# A helical minibinder against a stress responsive alpha-beta barrel protein

The target is a stress responsive alpha-beta barrel domain protein from Candidatus Roizmanbacteria, possibly a single domain of it.

Target sequence: MARWRSGNADVCKTSTAGVRFPHAPPSMIVHLALYKWKKTANKEEVNRIVKKIKLLKNRIEGIKDIKAGENFSKYNLGYSHAFVVFAEDKKSLEKYKNNKTHKEIAIKIERIEEESLGFDFED

Starting binder: QEELEEELEEDLEFFLLLEADGNLFQIDEEEIKEIIEDYEEEKKQETNPEIRKLYKKIIEVAERILKKIREQKEEEEQ

Modelled complex:
Amino acid sequence: MARWRSGNADVCKTSTAGVRFPHAPPSMIVHLALYKWKKTANKEEVNRIVKKIKLLKNRIEGIKDIKAGENFSKYNLGYSHAFVVFAEDKKSLEKYKNNKTHKEIAIKIERIEEESLGFDFED
Amino acid sequence: QEELEEELEEDLEFFLLLEADGNLFQIDEEEIKEIIEDYEEEKKQETNPEIRKLYKKIIEVAERILKKIREQKEEEEQ
């Protein structure tokens, strides 16, 4: 039940009464996507997708980095790849999601994915 | 074959856009080298001349990107 609460208190003053929020630190948005590919998916196509997604960090303002890789965990439930996008803010993440090239890649992913899991958080 | 041809046309568009408006200072030279190597290997396995032509075009654009990255790094170091 505990939830994050934000407040407008300045950085020099905190309350011991409990639920006061510090100044928000510089935030970073972390966008995580996990993929399980169809058994028929072409491995070379998957590899090309991974490489092109990583290069989107060079085409989209406000994207700090994109990491992507193959899962080497034993207990992976068939999820073989993860993409992690580090964005300056939520607006930058929306620019990434709405980017024309990203949308074209997402269409390719939709055709070959079996399952996917997305998880966004602020750090 | 038709799906592969369409996919490679989209890849070509991607690299042309990256060349035209990408922030090349942030591109890792090794990433582009790996991409070129992968397309060269795929091209070597392909026998359809129209598809090989698309691979060749993609490789040519990626090589131009690599050249620009190297030129920009040399200018920055001066």

The site is helical and rich in positive charge. One stretch of the target presents Arg48, Lys51, Lys52, Lys54, Lys57 and Arg59 alongside the nonpolar Leu55 and polar Asn58; another contributes Lys100, Thr101 and Lys108. The target's Glu44, Glu45 and Glu104 interrupt this basic surface.

The binder meets it with two helices and their connecting loop. Helix 1 sets Phe14 against target Lys52, Leu55 and Thr101, and both helices offer carboxylates for salt bridges. Each mutant is compared with the best design so far, called the parent sequence. All structures and outcomes here are predicted by computation, and none has been checked by experiment.

## The middle of helix 2 and the start of helix 1

The E31I mutant ranks about level with the parent sequence. Binder Glu31 only grazes target Lys54, Leu55 and Lys57, whereas isoleucine rests against Lys51, Lys54 and Leu55. The closer fit brings no evident advantage, and the substitution is set aside.

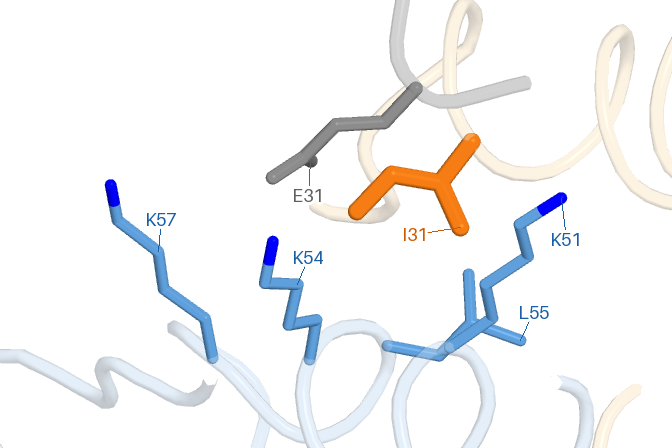
E31I, with the old side chain in gray, the new one in orange, and target Lys51, Lys54, Leu55 and Lys57 in blue. Only one of the repeated predictions is pictured each time, with dashes for its possible hydrogen bonds; a bond that most other predictions lack is treated as absent in the text.

With L4K and E7K together, predicted affinity falls. In the parent sequence, Leu4 brushes target Arg48, while Glu7 forms a salt bridge with it despite lying near target Glu45. The mutant cannot be placed reliably. Adding lysines opposite a basic surface is plausibly unfavorable, but neither substitution is tested alone.

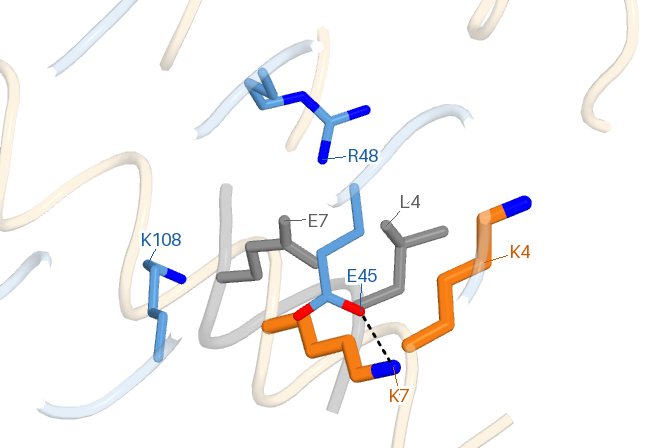
L4K and E7K beside target Glu45, Arg48 and Lys108.

The pair L4I and E34D comes out behind in the prediction. Binder Leu4 and Glu34 make only glancing contact with target Arg48 and Lys51, respectively. Both substitutions are conservative, yet the binding mode becomes uncertain, which these contacts do not explain.

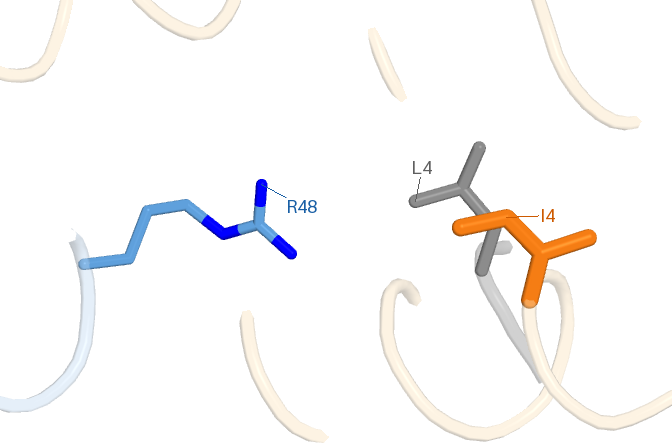
L4I beside target Arg48.

L4V alone ranks lower, with no dependable model of the complex. Valine, like isoleucine, branches at the beta carbon and favors helices less than leucine does. The cost may therefore lie in the stability of helix 1 more than in the marginal contact with target Arg48.

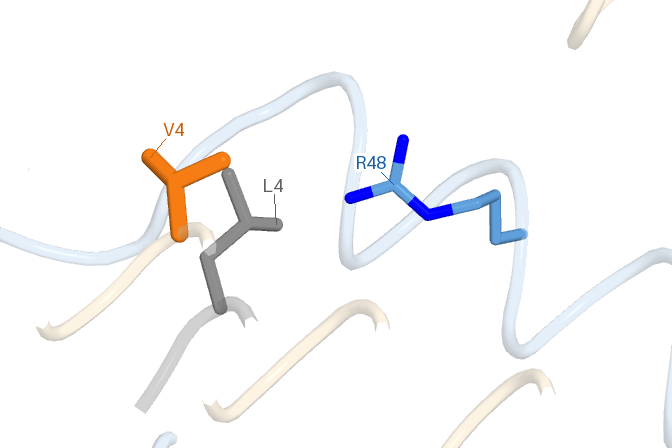
L4V beside target Arg48.

I35L leaves predicted binding essentially unchanged. Binder Ile35 lies against target Lys51, and leucine reaches Arg48 and Leu55 as well, while binder Ile27 loses touch with target Asn58. A broader footprint need not mean a better design, and Ile35 stays.

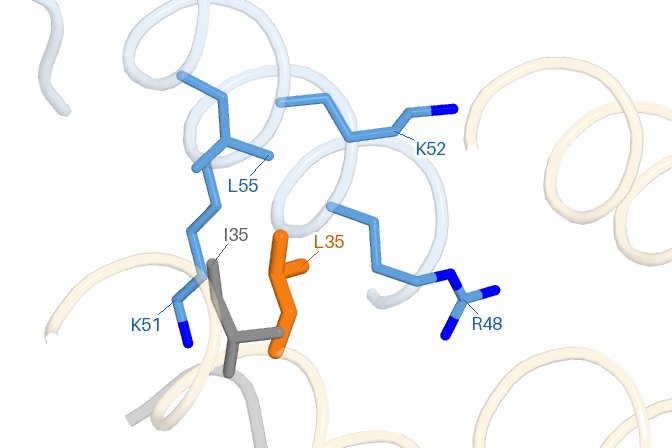
I35L among target Arg48, Lys51, Lys52 and Leu55.

The E34V mutant is about equal to the parent sequence by the score. Glutamate and valine both merely skim target Lys51, suggesting that this charge contributes little here. The starting design remains the parent sequence.

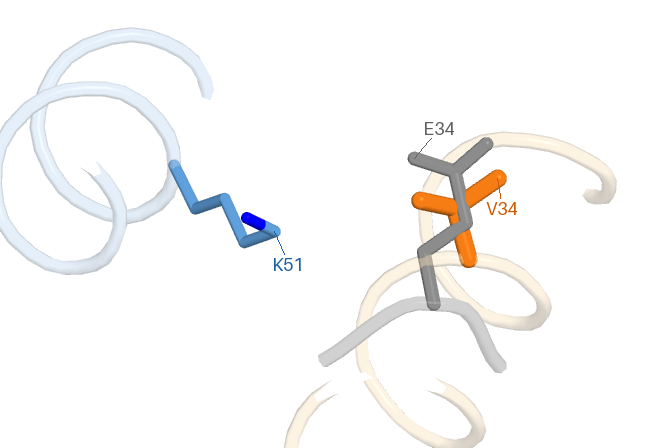
E34V beside target Lys51.

## The loop and the ends of helix 2

I27D comes out ahead in the prediction. Binder Ile27 makes nonpolar contact with target Leu55 and leans on Asn58; aspartate instead forms a salt bridge with Lys57 and a hydrogen bond to Asn58. Nearby, binder Phe25 now meets target Asn58, and binder Asp28 touches target Leu55 and hydrogen-bonds to Asn58. A short carboxylate appears to suit this polar, basic patch and may help seat its neighbors. The mutant becomes the parent sequence.

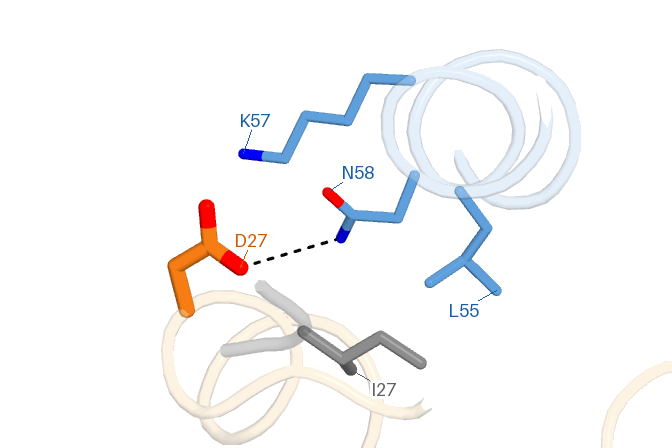
I27D with target Leu55, Lys57 and Asn58.

When D27R is combined with E34F, predicted binding is far weaker. The carboxylate that engages target Lys57 and Asn58 is gone, and no trustworthy arrangement emerges. Arginine may be repelled by Lys57, although the bulky phenylalanine at binder position 34 could share the blame.

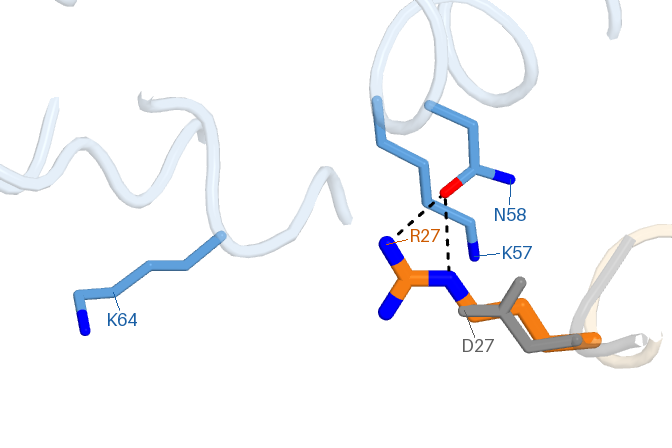
D27R with target Lys57, Asn58 and Lys64.

E42A, farther along helix 2, is inferior by the score. Binder Glu42 lies against target Glu44 and pairs with Arg48, while alanine keeps no lasting contact. The salt bridge seems worth having even with an acidic neighbor.

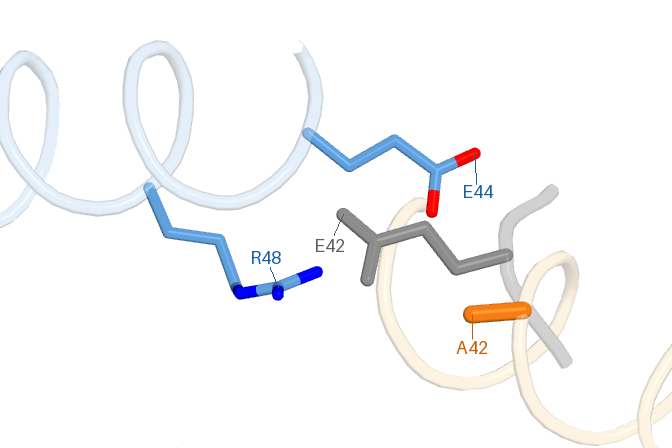
E42A with target Glu44 and Arg48.

The mutant carrying F25Y and D27Y ranks lower. In the parent sequence, both Phe25 of the loop and Asp27 engage target Asn58, and Asp27 also pairs with Lys57. The tyrosines' contacts cannot be assigned with confidence, so the added hydroxyl at position 25 cannot be separated from the lost charge at 27.

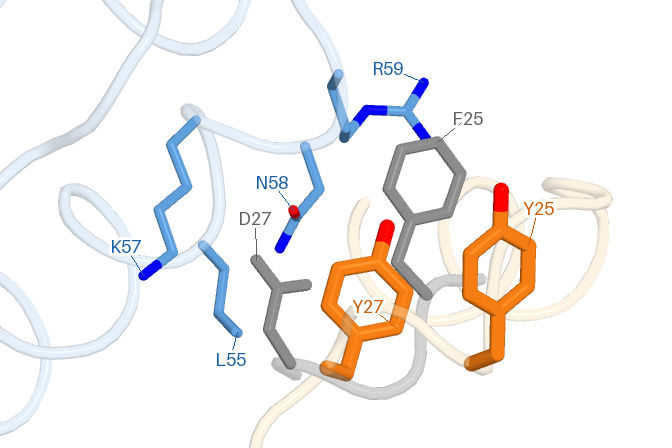
F25Y and D27Y with target Leu55, Lys57, Asn58 and Arg59.

With D27L, predicted affinity falls. Leucine can supply neither the salt bridge to target Lys57 nor the side-chain hydrogen bond to Asn58, and the binder's placement is uncertain. Like the original isoleucine, it trails aspartate, consistent with a preference for polar pairing here.

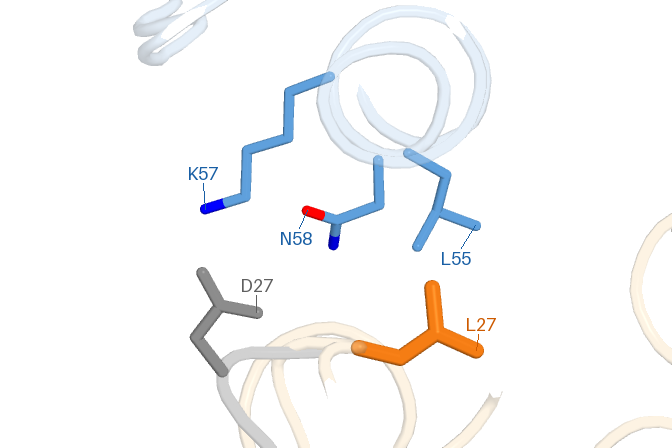
D27L, superimposed on the parent sequence's pose, with target Leu55, Lys57 and Asn58.

## Carboxylates on both helices

The E10V mutant comes out behind in the prediction. Binder Glu10 runs alongside target Lys108 and forms a salt bridge with it. Valine is shorter, uncharged and less suited to a helix; any of these could matter, since the mutant yields no reliable geometry.

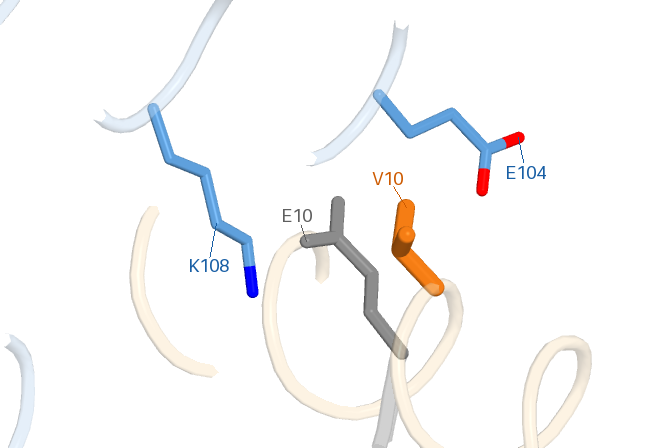
E10V with target Glu104 and Lys108.

D27Y on its own is inferior by the score, so tyrosine here is unfavorable even without F25Y. Its placement is unresolved, but a large neutral ring with a hydroxyl apparently cannot replace the compact carboxylate facing target Lys57 and Asn58.

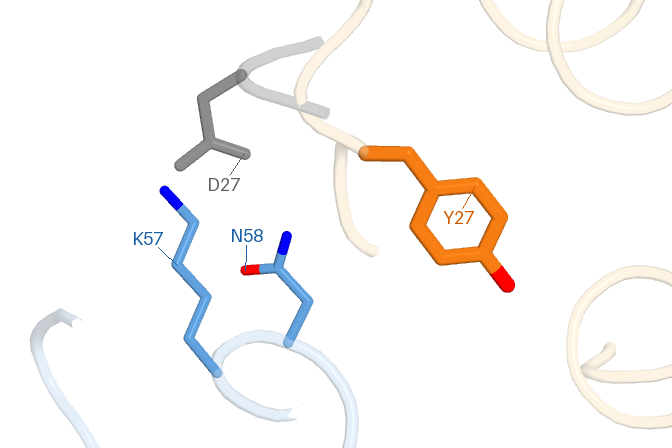
D27Y, superimposed on the parent sequence's pose, with target Lys57 and Asn58.

D28P ranks far lower. Binder Asp28 touches target Leu55 and hydrogen-bonds to Asn58, whereas the proline mutant has no well-defined binding mode. Proline removes both the carboxylate and the backbone amide hydrogen, and its rigid ring may reshape the start of helix 2.

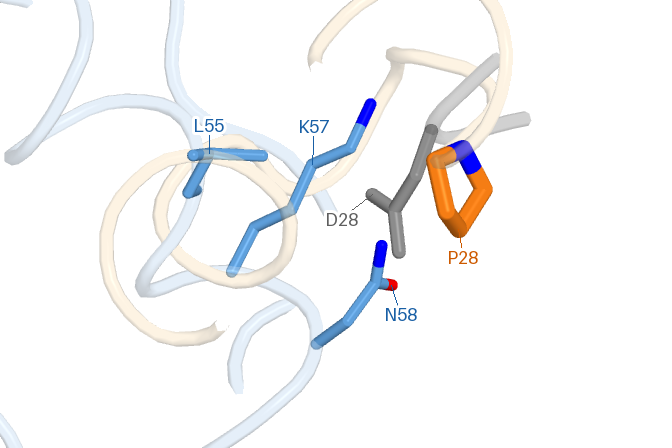
D28P, superimposed on the parent sequence's pose, with target Leu55, Lys57 and Asn58.

## The faces opposite target Arg59, Leu55 and Lys108

With L18M, predicted binding is stronger. Both side chains lie against target Arg59, and the differences appear elsewhere. Binder Phe14 gains contact with target Leu56, and binder Glu13 pairs with target Lys100. In exchange, binder Asp11 loses its salt bridge to target Lys108, binder Ile32 leaves target Leu55, and binder Glu10 approaches the like charge of target Glu104. Flexible, unbranched methionine may let helix 1 settle differently, though these mixed changes give no single explanation. L18M joins I27D in the parent sequence.

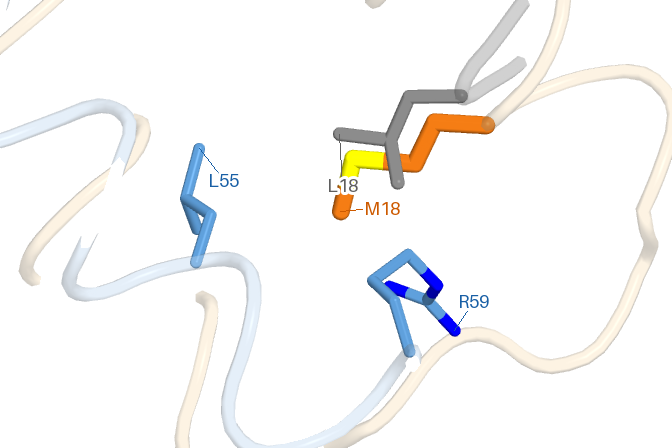
L18M with target Leu55 and Arg59.

The mutant combining E7D and E31I is far superior by the score, and both substitutions are kept. Binder Glu7 pairs with target Arg48; the shorter aspartate pairs with Lys108 instead, while remaining near Glu45. In this parent sequence, Glu31 already lies against target Lys51, Lys54 and Leu55 and forms a salt bridge with Lys54. Isoleucine gives up that bridge but keeps the same neighbors, whose hydrocarbon portions suit a nonpolar side chain. Binder Glu34 also closes on target Lys51. The earlier neutral result for E31I might point to E7D, but the background has changed, so the gain can be assigned only to the pair.

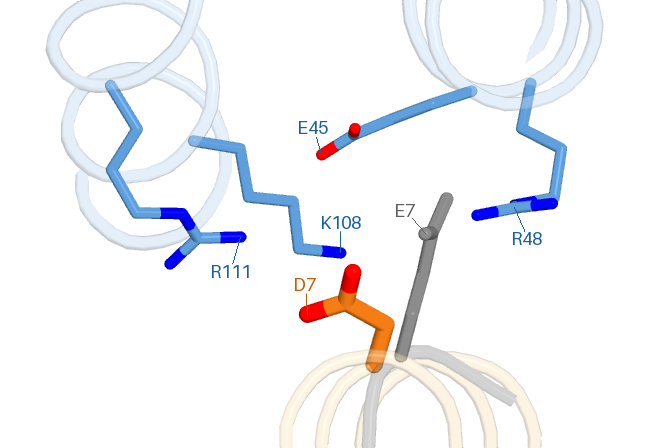
E7D with target Glu45, Arg48, Lys108 and Arg111.

## The interface as a whole

The best design carries E7D, L18M, I27D and E31I. It ranks far higher than the starting binder, and its interface is predicted with confidence.

Final binder: QEELEEDLEEDLEFFLLMEADGNLFQDDEEIIKEIIEDYEEEKKQETNPEIRKLYKKIIEVAERILKKIREQKEEEEQ

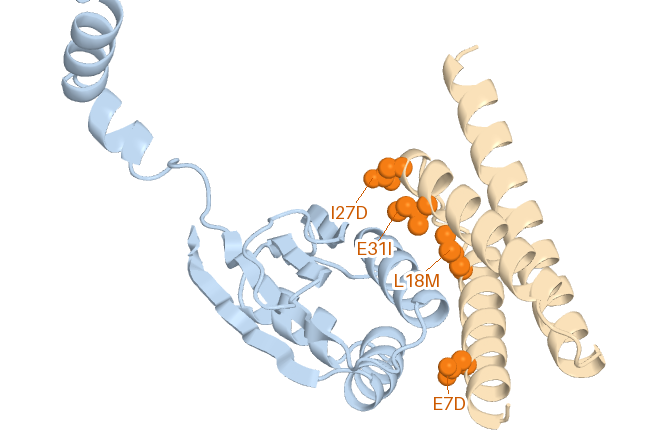
The final complex, with the target in pale blue, the binder in pale orange, and side chains that differ from the start as orange spheres.

The predictions favor a nonpolar center surrounded by carboxylates. Binder Phe14, Phe15, Ile31, Ile32 and Ile35 gather around target Leu55, with methionine preferred to leucine at position 18, against target Arg59. Around them, binder Asp7 and Glu10 pair with target Lys108, while binder Asp11, Glu13, Asp38 and Glu42 pair with target Lys52, Lys100, Lys51 and Arg48, respectively. The best-supported preference is for aspartate at binder position 27, which together with Asp28 engages target Lys57, Asn58 and Arg59.

On the binder, the predictions disfavor nonpolar or aromatic residues at position 27, proline at 28, valine at 4, and small nonpolar replacements for the glutamates at 10 and 42. Added positive charge also looks unfavorable, though it appears only in double mutants. Extra nonpolar contact along helix 2 makes little difference by itself; the more consistent preference is for acidic side chains placed within reach of the target's lysines and arginines.